# Nanobody variants against a bacterial peptidase A2 domain-containing protein

Target sequence: MQLIRRYDLPFTSVSIAYRESTIEIPQVLVDTGSASTVISADLVDSIGIFPLPDDRIVTIRGVGGSEVVFRRRVDFLQVGEKKLTNFELEVGGMDYGFEINGILGMDFLVEAKAIINLHTMSLTFDS

Starting nanobody (VHH) sequence: QVQLVESGGGLVQAGGSLRLSCAASRYGVNLYLGAWFRRAPGKEREFVAAINLGSGGKYYADSVKGRFTISRDHAKNTVSLQMNSLRPEDTAVYYCAIYGLEGDEEPGELDPYWGQGTRVTVSA

Backbone model:
Amino acid sequence: MQLIRRYDLPFTSVSIAYRESTIEIPQVLVDTGSASTVISADLVDSIGIFPLPDDRIVTIRGVGGSEVVFRRRVDFLQVGEKKLTNFELEVGGMDYGFEINGILGMDFLVEAKAIINLHTMSLTFDS
Amino acid sequence: QVQLVESGGGLVQAGGSLRLSCAASRYGVNLYLGAWFRRAPGKEREFVAAINLGSGGKYYADSVKGRFTISRDHAKNTVSLQMNSLRPEDTAVYYCAIYGLEGDEEPGELDPYWGQGTRVTVSA
Repeated sequence: MQLIRRYDLPFTSVSIAYRESTIEIPQVLVDTGSASTVISADLVDSIGIFPLPDDRIVTIRGVGGSEVVFRRRVDFLQVGEKKLTNFELEVGGMDYGFEINGILGMDFLVEAKAIINLHTMSLTFDS
Repeated sequence: QVQLVESGGGLVQAGGSLRLSCAASRYGVNLYLGAWFRRAPGKEREFVAAINLGSGGKYYADSVKGRFTISRDHAKNTVSLQMNSLRPEDTAVYYCAIYGLEGDEEPGELDPYWGQGTRVTVSA
């Protein structure tokens, strides 16, 4: 599938299913420097993803700063044709110095057997 | 142990306002997130609002956006919820949750400290 180059970085869309609802989230950064996949809290509240009383929070640190996230197991996370079921998503604020809706991290990329071709700006998945 | 003292609940007519406060009673605790949850009669506890105690970022449930404002007072270790344009469906016990670590422990996964709850009743 084709990645979109914005701010000289690779972006894609992801689909998230939770409790019978599905949302497509554009402008997700493909980031091999992130251990986890993080989605903006403002975007997933529409499908019922909010902090729950039993949620724990996690602090995350990146080049652009630190943020506080909670975890939510979703029915699936899908990128192109690749769907990972029962995926543990992190949800929080997105303060990265420019507007992004999320980060597709190594947790998805490794499990999905992702192949990132920066010459062609493509993302494919090994079988 | 961090102890939380909630205040500001009570009885108010629809369209009125209340301000809830949640004070942490312990020094030397690094605070990361403050939140409010509520439980209406016969229902499960639901999220109302949260504030990142570092960045000041704020999050609201759709049902309260534009009516409720979460805030912090860093000097008093308090988290507050200003509730305006109250409706009968806002009637619930409101619980404060604070996520923090004692001392110099490294952060990781944090469980909340819970308040005991404060009742808000909104009459028609």

The site on the target, a bacterial peptidase A2 domain-containing protein, ran from the loop at F50 to R56 into the strand at I57 to R61. It also took in strand residues S66, V68 and R71, helical residues A41, D42 and D45, and the stretch from G92 to D95. In the starting design, the binder's framework covered the loop and helix, CDR1 and CDR3 met I57 and T59, and CDR2 reached V68 and G93.

Residues are numbered sequentially along each chain, without an antibody numbering scheme. All structures and binding effects here came from computation, not measurement.

## CDR2 and CDR3 around target I57, T59 and V68

The first variant paired N52L in CDR2 with L110E in CDR3 and was predicted to impair binding relative to the starting design. Binder N52 had rested against target V68, while L110 had lain against target I57 and shared a backbone hydrogen bond with it. The variant could not be placed reliably on the target. A charge beside isoleucine was a plausible cost, though the two replacements were not separated.

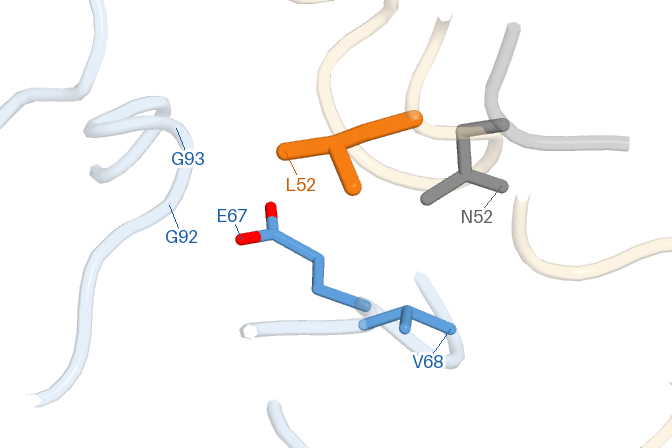
Binder N52L near target E67, V68, G92 and G93, with the old side chain in gray, the new one in orange and target residues in blue. Here and below, any dashes link polar atoms that lie close in one sampled model; the text follows the consensus of the predictions, so the two can differ.

P107L and G108W, neighbors in CDR3, together scored below the starting design. Binder P107 had leaned on target T59, and G108 had grazed target I57, V58 and T59. No dependable binding geometry emerged, but tryptophan may have been too bulky for a position so close to the strand.

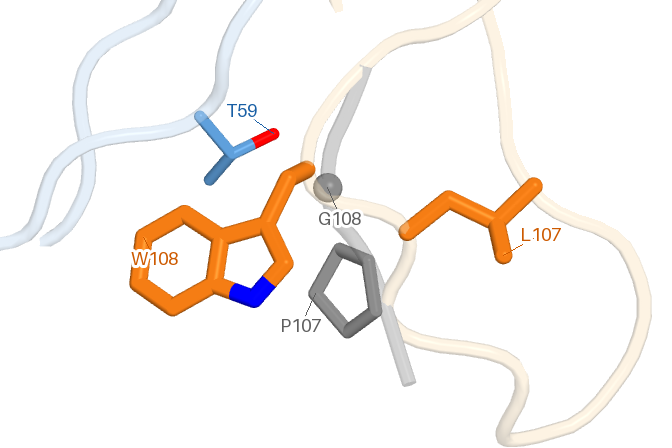
Binder P107L and G108W beside target T59.

Y99R, alone in CDR3, was predicted to be deleterious. The binder's tyrosine had covered target I57, and the complex with arginine was too uncertain to interpret. A flexible, charged side chain was probably a poor substitute for a ring on that hydrophobic surface.

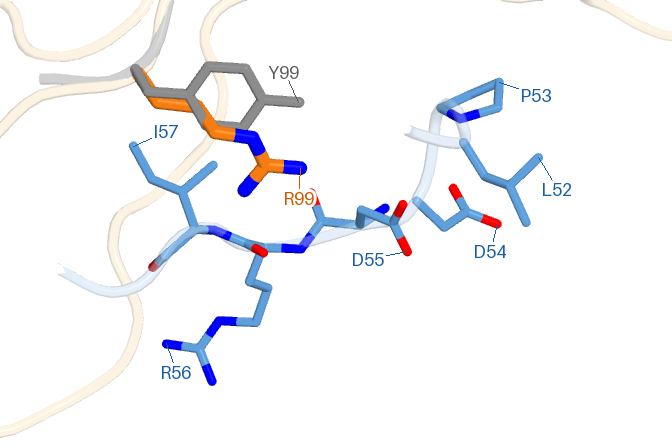
Binder Y99R, laid onto the earlier design's pose, with target L52 through I57.

Combining Y99V with P112M in CDR3 was also predicted to impair binding. Binder P112 had only skimmed target P53 and D55, and the variant's orientation was unresolved. Valine kept position 99 hydrophobic but may have been too short to cover target I57, and losing the proline could have loosened the loop.

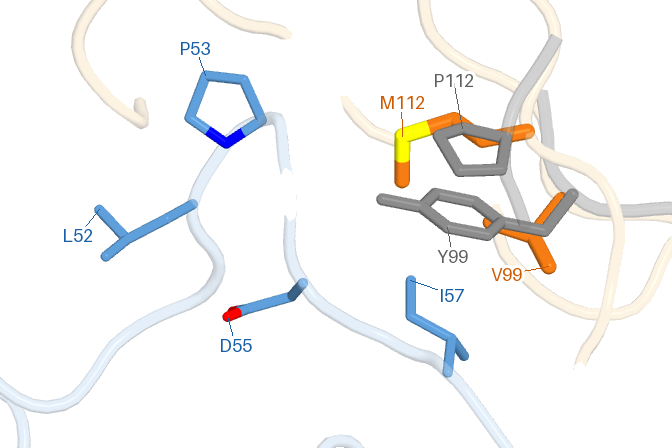
Binder Y99V and P112M with target L52, P53, D55 and I57.

A variant with N52R in CDR2 and D111W in CDR3 scored below the starting design. Binder D111 had formed a salt bridge with target R56, which tryptophan could not supply, and N52R put a long, charged residue where asparagine had met target V68. Either might have hurt, but the modelled complex was too unreliable to show new contacts.

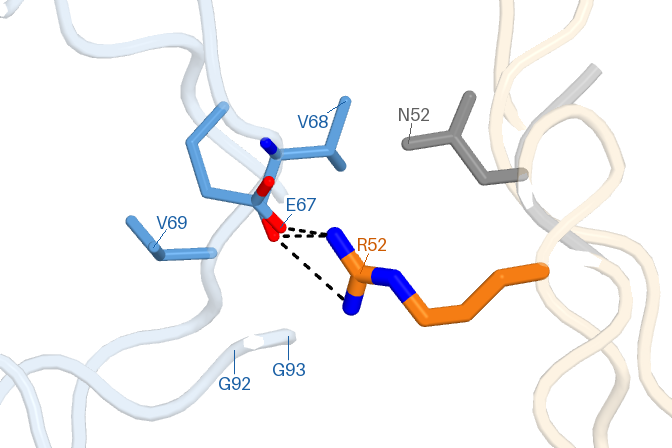
Binder N52R near target E67, V68, V69, G92 and G93.

## The flanks at target R61 and D95

The CDR2 replacements S55T and K58T were predicted to be neutral together. Binder S55 had brushed target E67, and T55 made similarly faint contact with target S66, E67 and D95. Neither residue at binder position 58 engaged the target steadily, which fit the lack of effect, although binder E109 lost its backbone hydrogen bond to target R56. The starting design remained the best design so far.

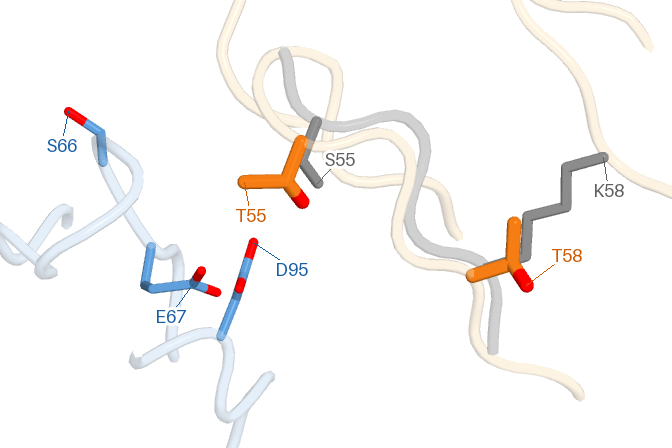
Binder S55T and K58T with target S66, E67 and D95.

On its own, P107E in CDR3 was predicted to improve binding. The proline's contact with target T59 gave way to a salt bridge with target R61, and neighboring binder E106 gained one with the same arginine. This charge pairing apparently outweighed the losses elsewhere: binder F47 left target F50, and binder E109 gave up its backbone hydrogen bond to target R56 and its salt bridge with target R71. P107E was carried forward.

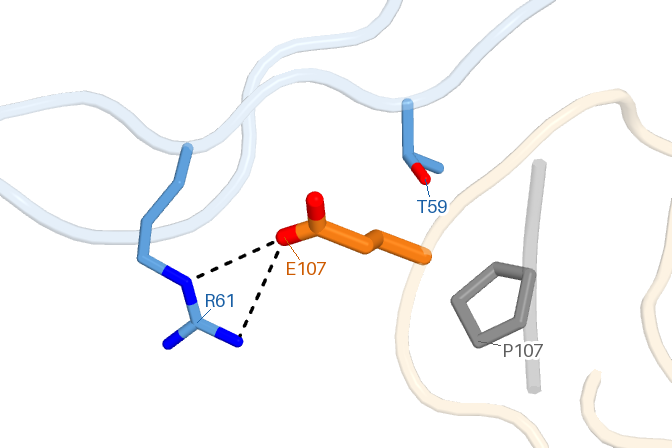
Binder P107E beside target T59 and R61.

Adding Y32I in CDR1 and Y99R in CDR3 gave a variant that scored far below the P107E design. The binder's two tyrosines had sat against target T59 and I57, respectively, and without them no trustworthy arrangement was found. The result agreed with that for Y99R alone, while the share due to Y32I stayed unknown.

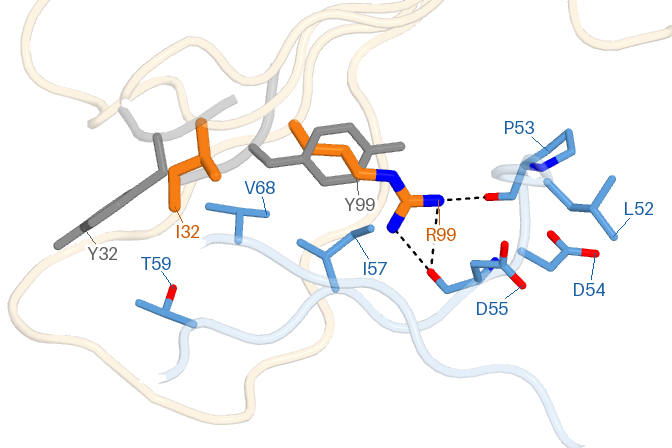
Binder Y32I and Y99R with target residues including P53, I57, T59 and V68.

S55T in CDR2, this time with L101R in CDR3, was predicted to improve binding greatly. In the P107E design, binder S55 had no lasting target contact, whereas T55 hydrogen-bonded to target D95. Binder L101 had only grazed target T59, and R101 formed a hydrogen bond with it. Binder E107 also settled against target R61, while E109 eased away from target R56.

Both replacements offered hydrogen-bond donors to polar target residues, a likely source of the gain. The earlier neutral result with S55T hinted at a role for R101, but that variant had a different background and partner replacement. Both were carried forward with P107E.

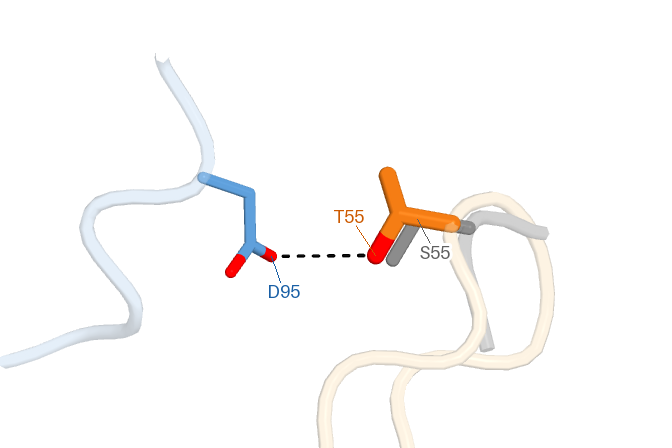
Binder S55T beside target D95.

The CDR3 pair Y99W and E107S scored far below this new best design. Binder W99 still covered target I57, and binder F47 regained target F50. Binder E107, however, had lain against target I60 and R61, holding R61 through a salt bridge and a hydrogen bond to its backbone. S107 scarcely reached target T59 and I60. The loss of glutamate's length and charge seemed the likelier cause, although Y99W was not tested alone.

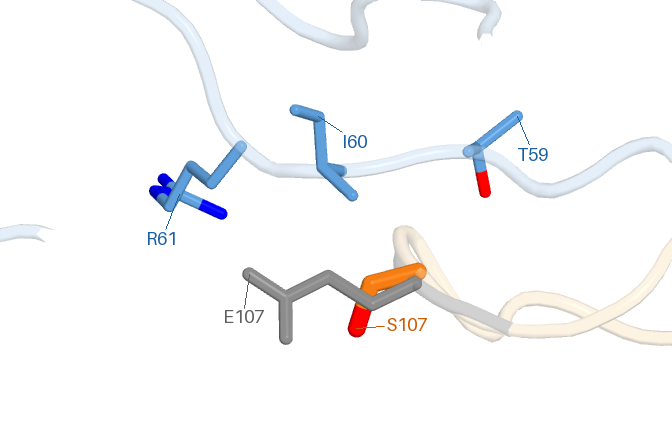
Binder E107S with target T59, I60 and R61.

## CDR1 and CDR2 from target I57 to D42 and D95

L33F in CDR1 and G57H in CDR2 were together predicted to be beneficial. In the best design so far, binder L33 touched target V68, and the larger F33 spanned both I57 and V68. Binder G57 had hardly met target D95, whereas H57 hydrogen-bonded to target D42 and D95 and nestled against G93 and D95. Each ring appeared suited to its patch, one hydrophobic and the other acidic.

Binder F47, T55 and E109 also gained close contact with target F50, D95 and R56, respectively, while binder Y59 no longer pressed against target G93. Both replacements joined the best design so far.

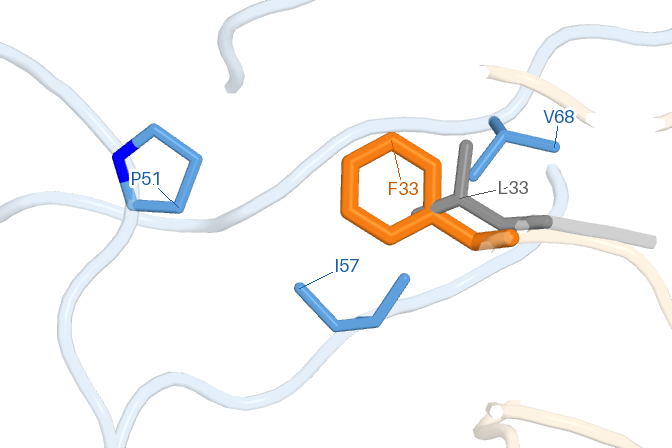
Binder L33F with target P51, I57 and V68.

H57N, at the same CDR2 position, was predicted to impair binding severely. Binder N57 made only glancing contact with target G93 and D95, and the hydrogen bonds to target D42 and D95 disappeared. Binder T55 also lost its hold on D95, and binder E109 loosened from target R56. A new hydrogen bond from the backbone of binder E106 to target S66 did not compensate. Polarity alone seemed insufficient here without histidine's reach and ring shape.

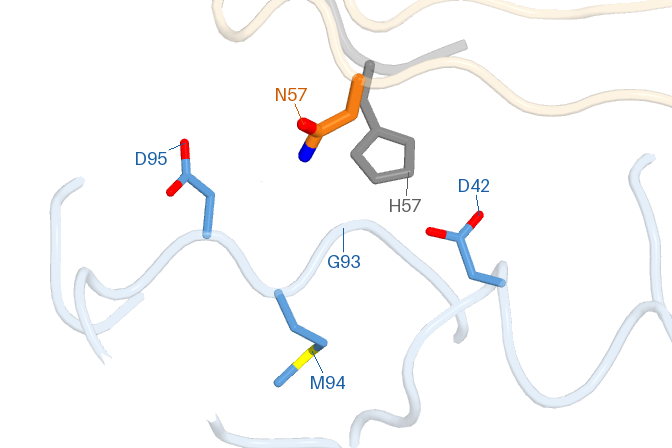
Binder H57N among target D42, G93, M94 and D95.

With T55Y and Y59W in CDR2, the binder scored far below the best design so far. Binder Y55 gave up threonine's hydrogen bond to target D95 and merely brushed target E67. Binder W59 kept contact with target A41 but lacked tyrosine's hydrogen bond to the backbone of target G93. Binder H57 let go of D95 as well, suggesting that the added bulk disturbed an interdependent polar network.

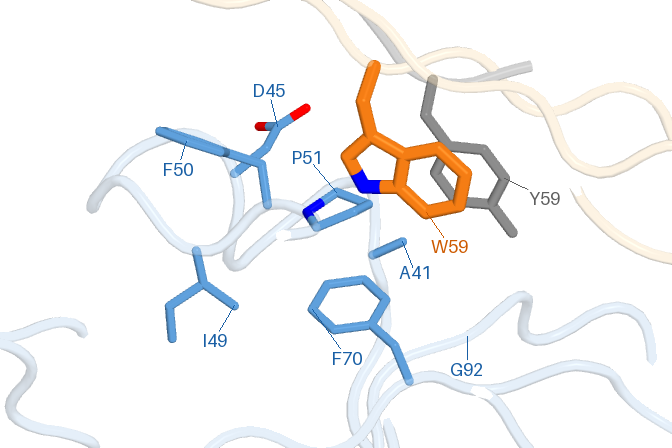
Binder Y59W with target residues including A41, D45, F50, P51 and G92.

## The three CDRs along the target strands

E107I with G108Q in CDR3 was predicted to be strongly deleterious. Binder I107 lost glutamate's interactions with target I60 and R61 and only skimmed T59. Binder Q108 preserved the backbone-to-backbone hydrogen bond with target T59, but the additional bond to T59 from glycine's backbone was gone, as was that from binder E106. Binder T55 also disengaged from target D95. As with E107S, removing the acid beside R61 probably contributed, though the second replacement prevented firm attribution.

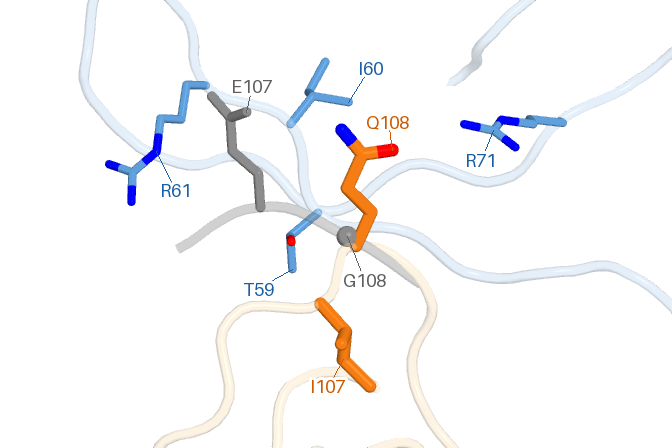
Binder E107I and G108Q with target T59, I60, R61 and R71.

The CDR2 variant carrying N52F and T55R scored far below the best design so far. Binder N52, by then only lightly touching target V68, became a ring lying against target V68 and G92, and binder Y32 gained contact with V68 too. Binder R55 exchanged threonine's interactions with target D95 for a hydrogen bond to that residue's backbone and a salt bridge with target E67. These seemingly favorable contacts did not explain the drop.

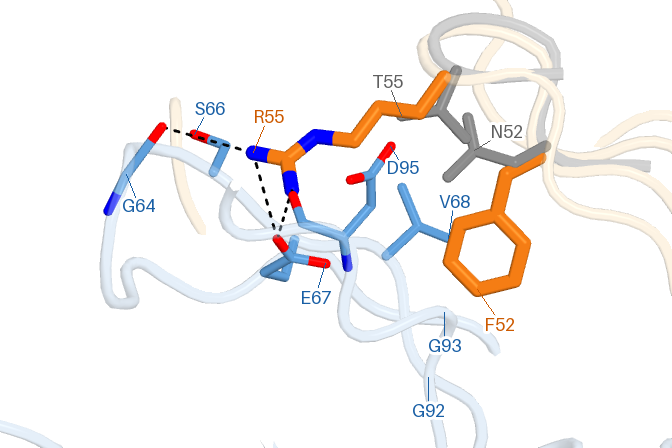
Binder N52F and T55R with target residues including E67, V68, G92 and D95.

Y32W in CDR1 and L110F in CDR3 were jointly predicted to impair binding substantially. The binder shifted on the target, and W32 met target I57 and V68 instead of T59. Binder F110 kept the backbone hydrogen bond with target I57 but lost leucine's snug fit against I57 and T59. Binder F33 came away from target I57, and T55 from target D95.

In exchange, binder Y99 reached target P51 and hydrogen-bonded to the backbone of target L52, and the backbone of binder E109 bonded to target R56. The larger rings may have crowded the strand and displaced the binder. Neither replacement was kept.

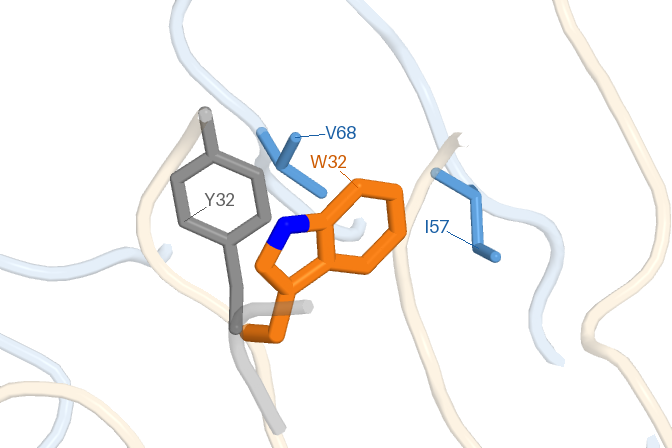
Binder Y32W near target I57 and V68, with the old binder laid onto the new pose.

## The whole interface

The best design overall carried L33F, S55T, G57H, L101R and P107E. It scored far above the starting design, and its interface was predicted with confidence.

Final sequence: QVQLVESGGGLVQAGGSLRLSCAASRYGVNLYFGAWFRRAPGKEREFVAAINLGTGHKYYADSVKGRFTISRDHAKNTVSLQMNSLRPEDTAVYYCAIYGREGDEEEGELDPYWGQGTRVTVSA

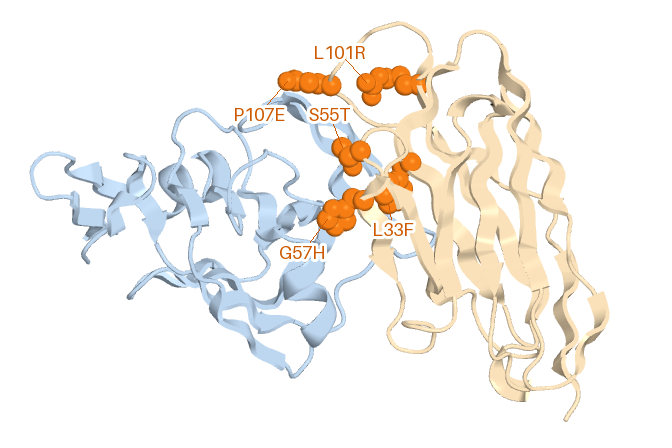
The whole final complex, with the target in pale blue, the binder in pale orange and the side chains that differ from the start as orange spheres.

The predictions favored a hydrophobic center with well-matched polar flanks. At the center, binder F33, Y99 and L110 covered target I57, with F33 extending to V68. The backbones of binder G108 and L110 paired with the target strand, while Y32 and the hydrogen-bond donor R101 met target T59. Framework residues F37, R45, F47 and W114 covered target F50 to P53 but were never varied.

On one flank, the predictions favored glutamate at binder position 107, joining E106 against target R61. On the other, they favored a small hydroxyl-bearing threonine at binder position 55 for target D95, histidine at 57 to bridge target D42 and D95, and tyrosine at 59 to bond to the backbone of target G93.

The clearest replacements to avoid were Y99R and H57N, each tested alone. Paired variants also argued against removing the acid at binder position 107, putting a charge at 110, or placing bulky side chains at 32, 52, 55, 59, 108 or 110, although those effects were not isolated.